Target, the UPF0297 protein C7438_0584 from Bacillota: MEPTDQTRTFSWGEGGEADLVRDILTDVYAALEEKGYDPVGQLVGYLLTGEPAYIPRHRQARNLIRKIPRDRLLEFLVRDYLTREVYPRLSPSAGTSSPDEGKGPSAPGERS

Starting binder, a 65-residue minibinder: SEEEEERWQMEAGNDAYNILKSAPSVEEKIRRLKELYNELVAKGGDPEARIKARSIKKFIDVLEQ

Backbone model:
């Protein structure tokens, strides 16, 4: 009865998918915290097994997480991490704020 | 009840995750999950144990594939 509503994502697979994932995971995370569970652990369990019961019904979190097909959620999370953390390391030189102008890593973030 | 079932399933998920975090290898994760599974199955008809065993079994199945 809970169909995946792909039409709500306006531009699935582009910027709209990121907003949808952010909104849903924000609400799911909050629900898990309010119930006293480790959000990472329960989400990992859901992603590994496909079992929605690892997400509580509290605040509609179970219904919310089911709006994104699990394979699409996994793909997005993998792509998001690779885009932000991996691809810059494969691009030209320092993809991080690594100034060689005399500020050490322990300094506040006044560089870049 | 449905609330009890949900709690048991979430507790089993938490227990499985703690094993996943603490065990140093896939082999050790599977071994510890199977120990937990066998302990739960040994309780027979206890509804909590049955639901948790089913939940733990899903993690074992995933890791063995």
């Amino acid at each position: 009865m809970e169909p995946t509503d792909q039409t709500r994502t306006f531009s699935w697979g582009e910027g709209g998918e990121a907003d949808l994932v952010r909104d849903i995971l924000t609400d799911v995370y909050a629900a898990l915290e309010e119930k006293g569970y480790d959000p990472v652990g329960q989400l990992v369990g859901y992603l590994l097994t496909g079992e929605p019961a690892y997400i509580p019904r509290h605040r509609q979190a179970r219904n919310l997480i089911r709006k994104i097909p699990r394979d699409r959620l996994l793909e997005f999370l993998v792509r998001d991490y690779l885009t932000r953390e991996v691809y810059p390391r494969l691009s030209p030189s320092a993809g991080t704020s690594s100034p060689d102008e005399g500020k050490g890593p322990s300094a506040p973030g006044e560089r870049s | 009840s449905e609330e009890e079932e949900e709690r048991w399933q979430m507790e089993a998920g938490n227990d499985a995750y703690n094993i996943l975090k603490s065990a140093p290898s896939v082999e050790e994760k599977i071994r510890r999950l199977k120990e937990l599974y066998n302990e739960l199955v040994a309780k027979g008809g206890d509804p909590e144990a049955r639901i948790k065993a089913r939940s733990i079994k899903k993690f074992i199945d995933v890791l063995e594939q």

The site on the target combined helical residues (L32, V40, G41, Q42, V44, G45, L48, T49, A53, Y54, R62) with loop residues (Y37, D38, E51, I55, P56, R57). Helix 1 of the binder met it through E2, E6, Q9, M10, N14 and Y17, and helix 3 through S55, K58, F59 and V62. All structures and binding effects here were computed, not measured, so however plausible, they remain predictions. Each design was a single binder mutation compared with the parent sequence, the best one at that point.

When M10K was introduced, binding was predicted to weaken sharply. M10 had rested against target Y37, Q42, Y54 and P56, whereas the lysine design could not be placed reliably on the target. Burying a charge among these largely nonpolar surfaces was probably costly.

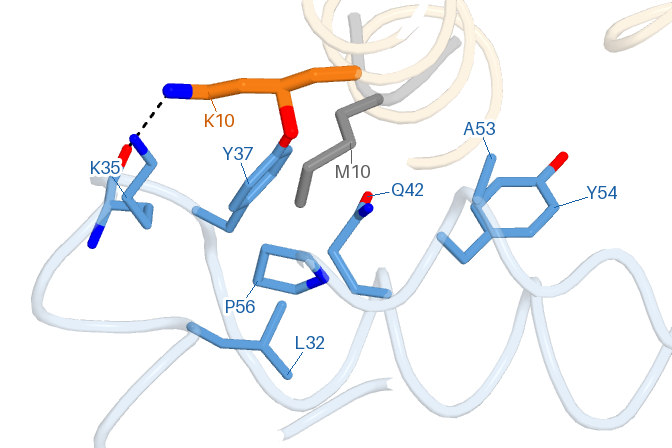
M10K near target Y37, Q42, Y54 and P56, with the old side chain in gray, the new one in orange and target residues in blue. Dashes in these pictures mark polar contacts in a single prediction; a bond that most other predictions lack is treated as absent in the text.

Binding was evaluated for Q9N, which helped greatly in the prediction. Both amides lay against target A53, and the backbone of binder M10 gained a hydrogen bond to target Q42. The shorter side chain may have let helix 1 settle better, though the contacts hardly explained so large a gain. Q9N became the parent sequence.

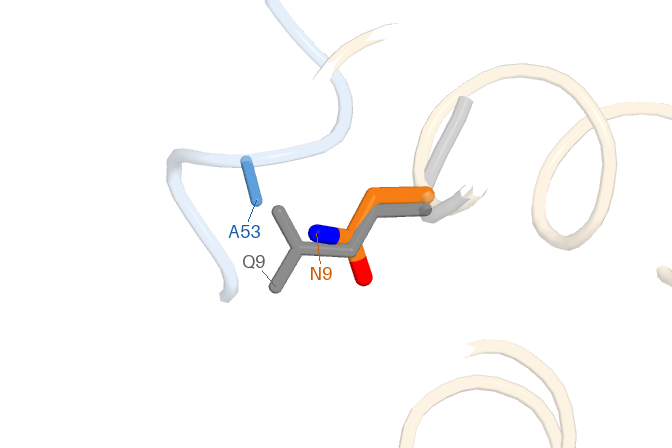
Q9N beside target A53.

Under V62I, predicted binding was impaired. In the parent, this helix 3 valine sat against target T49, while isoleucine only grazed L48. Binder M10 also lost touch with target I55, and the N14 backbone lost its hydrogen bond to target Q42. The extra carbon may have nudged the binder out of position, and valine was kept.

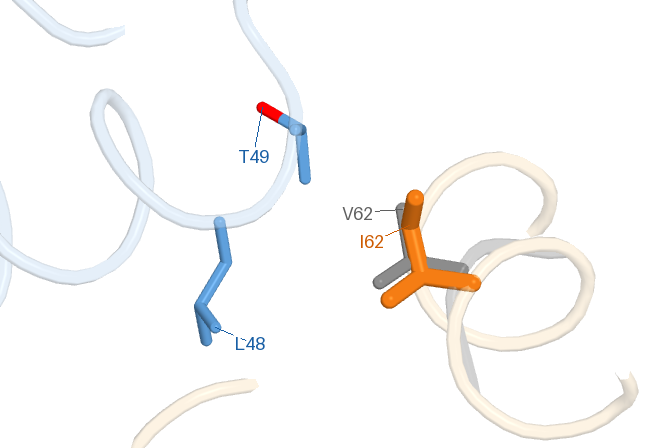
V62I with target L48 and T49.

Carrying E2R, the modelled complex appeared about as stable as that of the parent. E2, at the beginning of helix 1, had only brushed target R57. Arginine lay against R57 but brought a like charge close, so the added contact and the repulsion may have cancelled. The parent was unchanged.

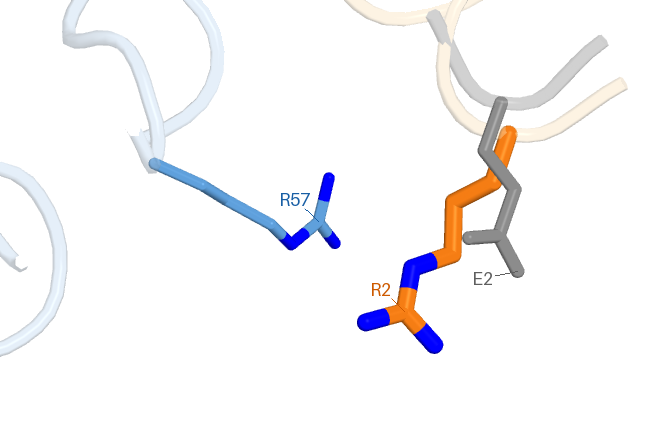
E2R next to target R57.

When G13I was introduced, predicted binding fell steeply. Glycine in helix 1 had made only faint contact with target Q42 and Y54, and isoleucine pressed on both, as well as on G45. More contact did not mean a better fit: the branched side chain was probably too large for the gap. It was not kept.

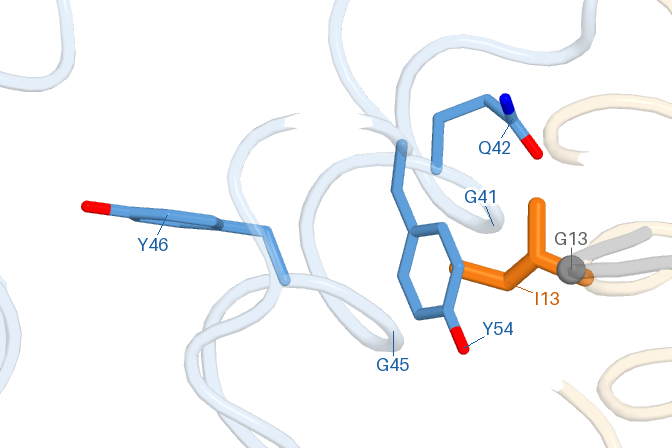
G13I among target Q42, G45 and Y54.

Binding was computed for M10W, which hurt it badly. Tryptophan held on to target Y37 and Q42, including the backbone hydrogen bond, but gave up methionine's contacts with Y54, I55 and P56. The bond from binder N14 to target Q42 went too. A broad, rigid ring apparently could not follow the pocket as a flexible chain did, and M10 stayed.

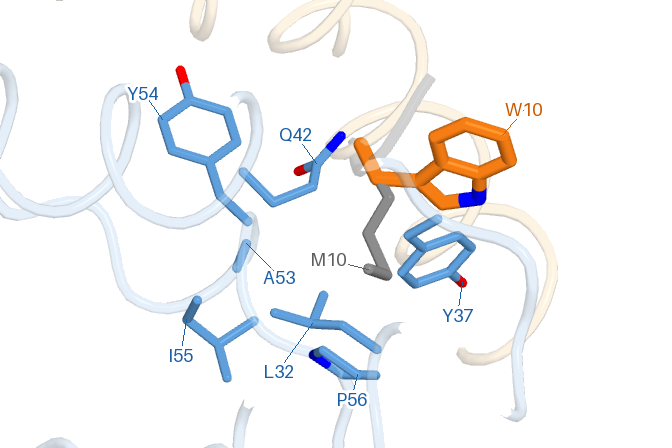
M10W with target Y37, Q42, Y54, I55 and P56.

Under G13F, predicted binding was severely impaired. Glycine's light contact with target Q42 and Y54 gave way to a model with no dependable binding arrangement. As with isoleucine, the likely cause was too much bulk where helix 1 passed close to the target. The mutation was dropped.

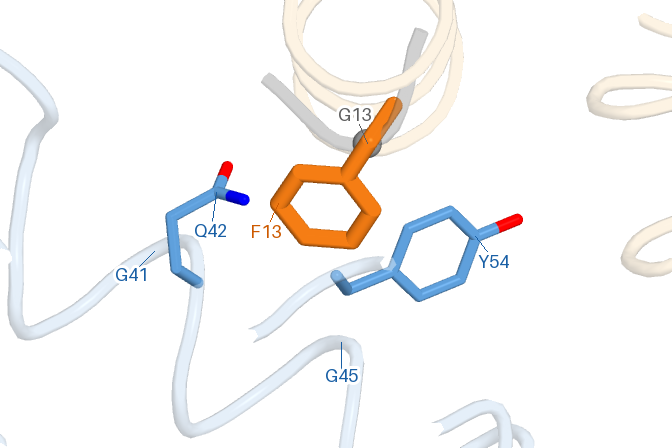
G13F near target G41, Q42, G45 and Y54.

Carrying F59L, the modelled complex appeared far less stable than that of the parent. The helix 3 phenylalanine had covered target G45, T49 and Y54, and with leucine the binder's position became uncertain. A glycine leaves a shallow hollow on a helix surface, which a flat ring probably filled better than a smaller, branched group. F59 was retained.

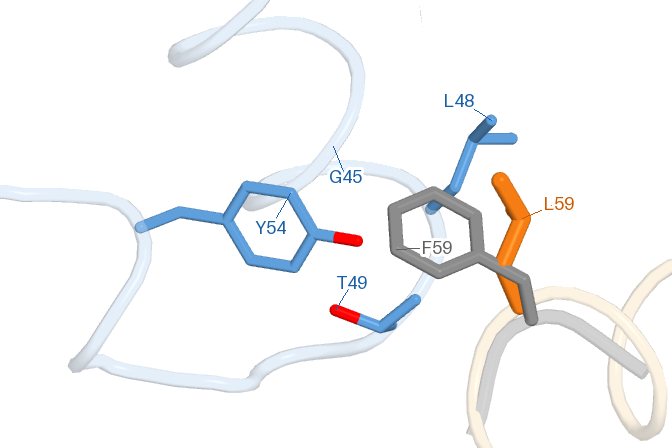
F59L with target G45, L48, T49 and Y54.

When Y17E was introduced, binding was predicted to drop markedly. The helix 1 tyrosine had lain over target G41 and V44, while the glutamate design yielded no trustworthy complex. Trading an aromatic face for a carboxylate presumably removed useful packing and put a charge against a nonpolar patch. Tyrosine stayed.

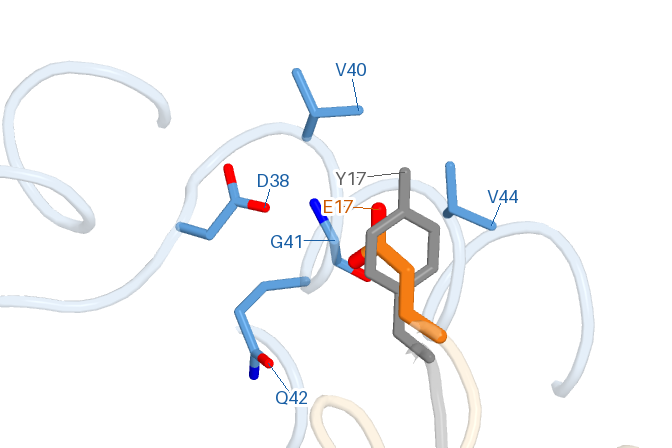
Y17E near target V40, G41 and V44.

Binding was evaluated for S55H, which helped in the prediction. The helix 3 serine had hydrogen-bonded to target Y54 through both its side chain and its backbone. Histidine kept a hydrogen bond to Y54 and added packing against Y54 and E51, although binder K58 stopped packing against target T49 and E51. The ring seemed to supply more surface while still serving as a polar partner. Q9N/S55H became the parent sequence.

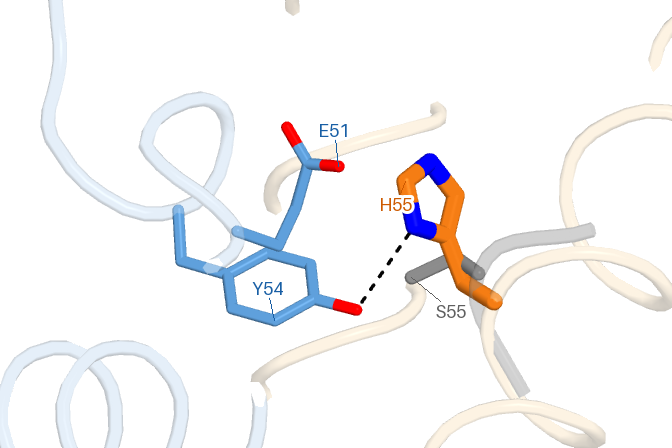
S55H beside target E51 and Y54.

Under M10F, predicted binding was strongly impaired. Phenylalanine reached target Y37 and Q42 but not Y54, I55 or P56, and the backbone hydrogen bond to Q42 disappeared. Binder E6 also stopped resting on target R57. The resemblance to the tryptophan result suggested that this pocket needed the right shape as well as hydrophobicity. Methionine was kept.

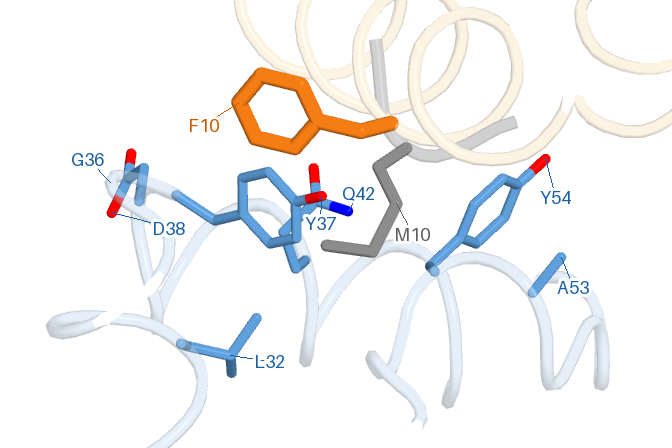
M10F with target Y37, Q42 and Y54.

Carrying F59M, the modelled complex appeared much less stable than that of the parent. Methionine lay against target L48 and T49, leaving G45 and Y54, which the ring had covered. Binder K58 regained packing on target E51, but H55 lost it, and both the salt bridge from binder E6 to target R62 and the bond from binder N14 to target Q42 broke. Together with leucine, this pointed to a need for the aromatic ring, so F59 remained.

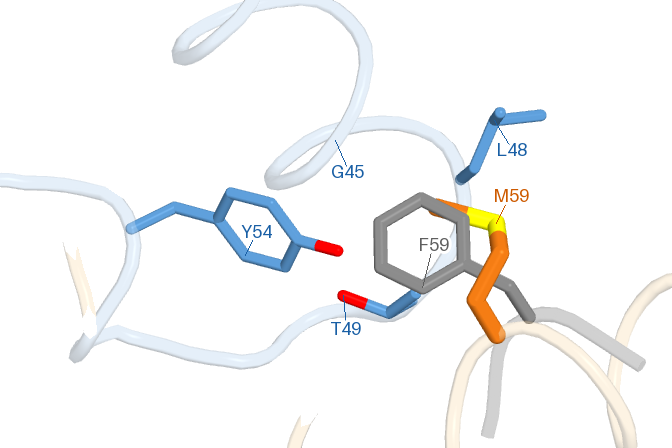
F59M among target G45, L48, T49 and Y54.

When K58E was introduced, binding was predicted to weaken. The helix 3 lysine had formed a salt bridge with target E51. Glutamate touched E51 and hydrogen-bonded to Y54, but it set two negative charges side by side, and binder E6 lost its packing on target R57. The new bond apparently did not repay the charge reversal, and lysine stayed.

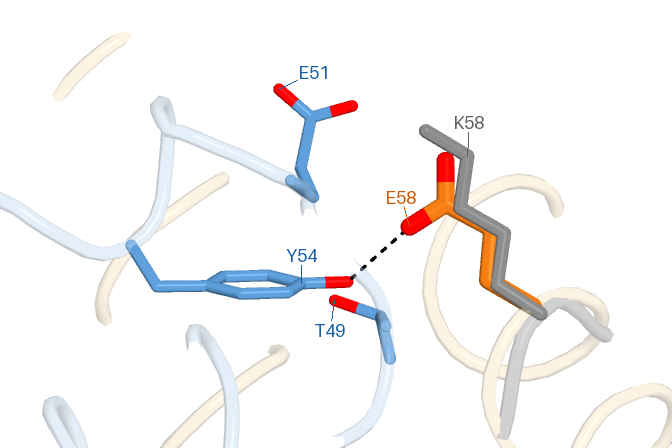
K58E with target E51 and Y54.

Binding was computed for H55N, which hurt it. Asparagine preserved both the hydrogen bond and the packing with target Y54, and binder K58 returned to target T49, but histidine's contact with E51 was gone. Serine had lacked that contact too, suggesting that reach toward E51 was part of histidine's advantage. H55 was retained.

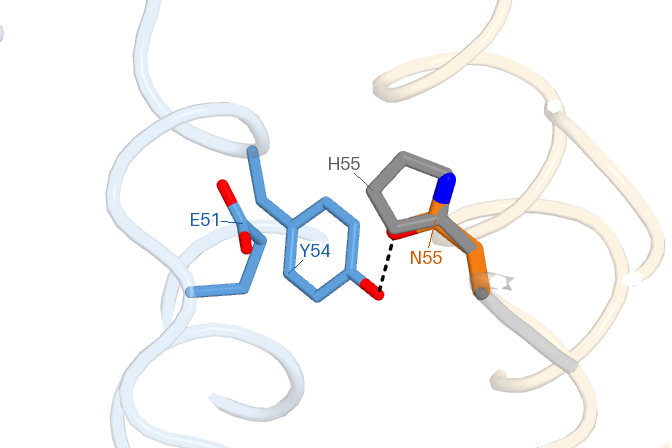
H55N beside target E51 and Y54.

Under G13A, predicted binding was improved. Where glycine had scarcely reached target Q42 and Y54, alanine sat against Y54. A methyl group probably filled a space too tight for isoleucine or phenylalanine, and alanine's greater preference for helices may also have steadied helix 1. Q9N/G13A/S55H became the parent sequence.

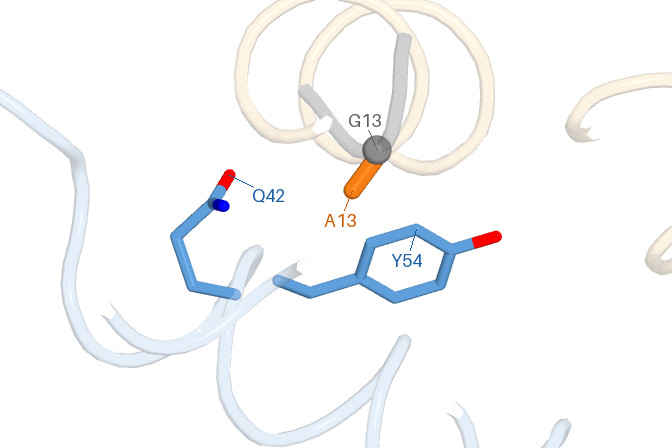
G13A with target Q42 and Y54.

Carrying E2R on this new parent, the modelled complex appeared about as stable as without it. This time E2 had formed a salt bridge with target R57, which arginine replaced with packing between like charges. That even this swap made little difference suggested that the ion pair at the end of the helix contributed little. The mutation was not carried forward.

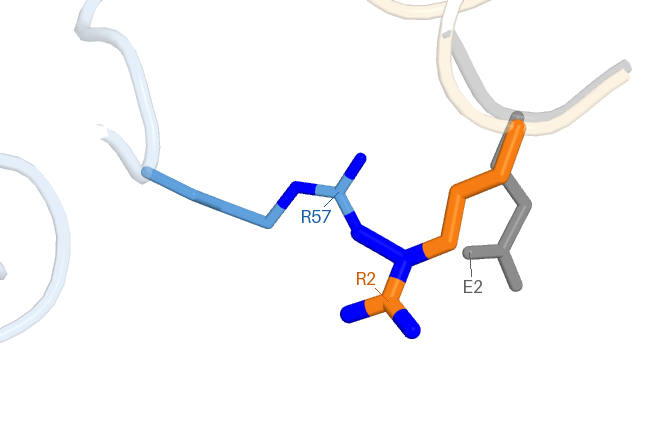
E2R next to target R57.

The best design overall was Q9N/G13A/S55H, predicted to bind far better than the starting binder and modelled with a confident interface: SEEEEERWNMEAANDAYNILKSAPSVEEKIRRLKELYNELVAKGGDPEARIKARHIKKFIDVLEQ

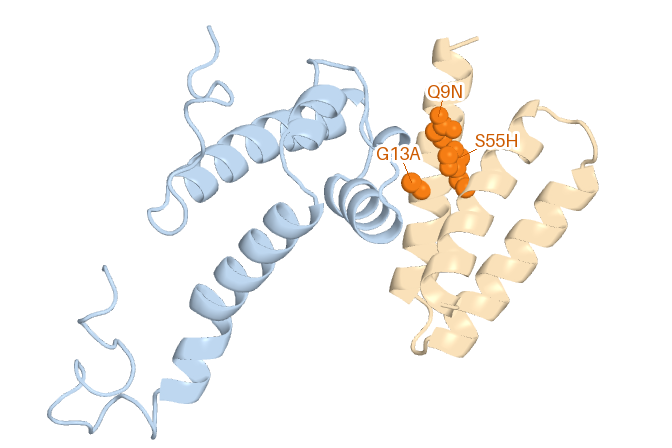
The whole final complex, with the target in pale blue, the binder in pale orange and the side chains that differ from the start as orange spheres.

Overall, the predictions favored a closely fitted, mostly nonpolar interface around target Y54, which binder positions 10, 13, 55 and 59 all touched. Position 10 did best with flexible methionine in the pocket lined by target Y37, Y54 and P56, and poorly with a charge or an aromatic ring. Position 13 favored alanine, with no apparent room for bulky residues. Aromatic rings were preferred over the glycines of the target helix: Y17 on G41 and V44, where glutamate fared badly, and F59 on G45, T49 and Y54, where neither leucine nor methionine could stand in. Position 62 favored valine over isoleucine against target L48 and T49.

Among the polar positions, the predictions favored asparagine over glutamine at 9 beside target A53, histidine at 55 to span target E51 and Y54, and lysine rather than an acid at 58 opposite E51. Position 2 accepted either charge. Hydrogen bonds from binder E6 to the target R57 backbone and from the binder N14 backbone to target Q42 were present in the best design, though neither binder residue was varied. The main things to avoid were extra bulk at 13, loss of the rings at 17 and 59, and a charged or rigid replacement for M10.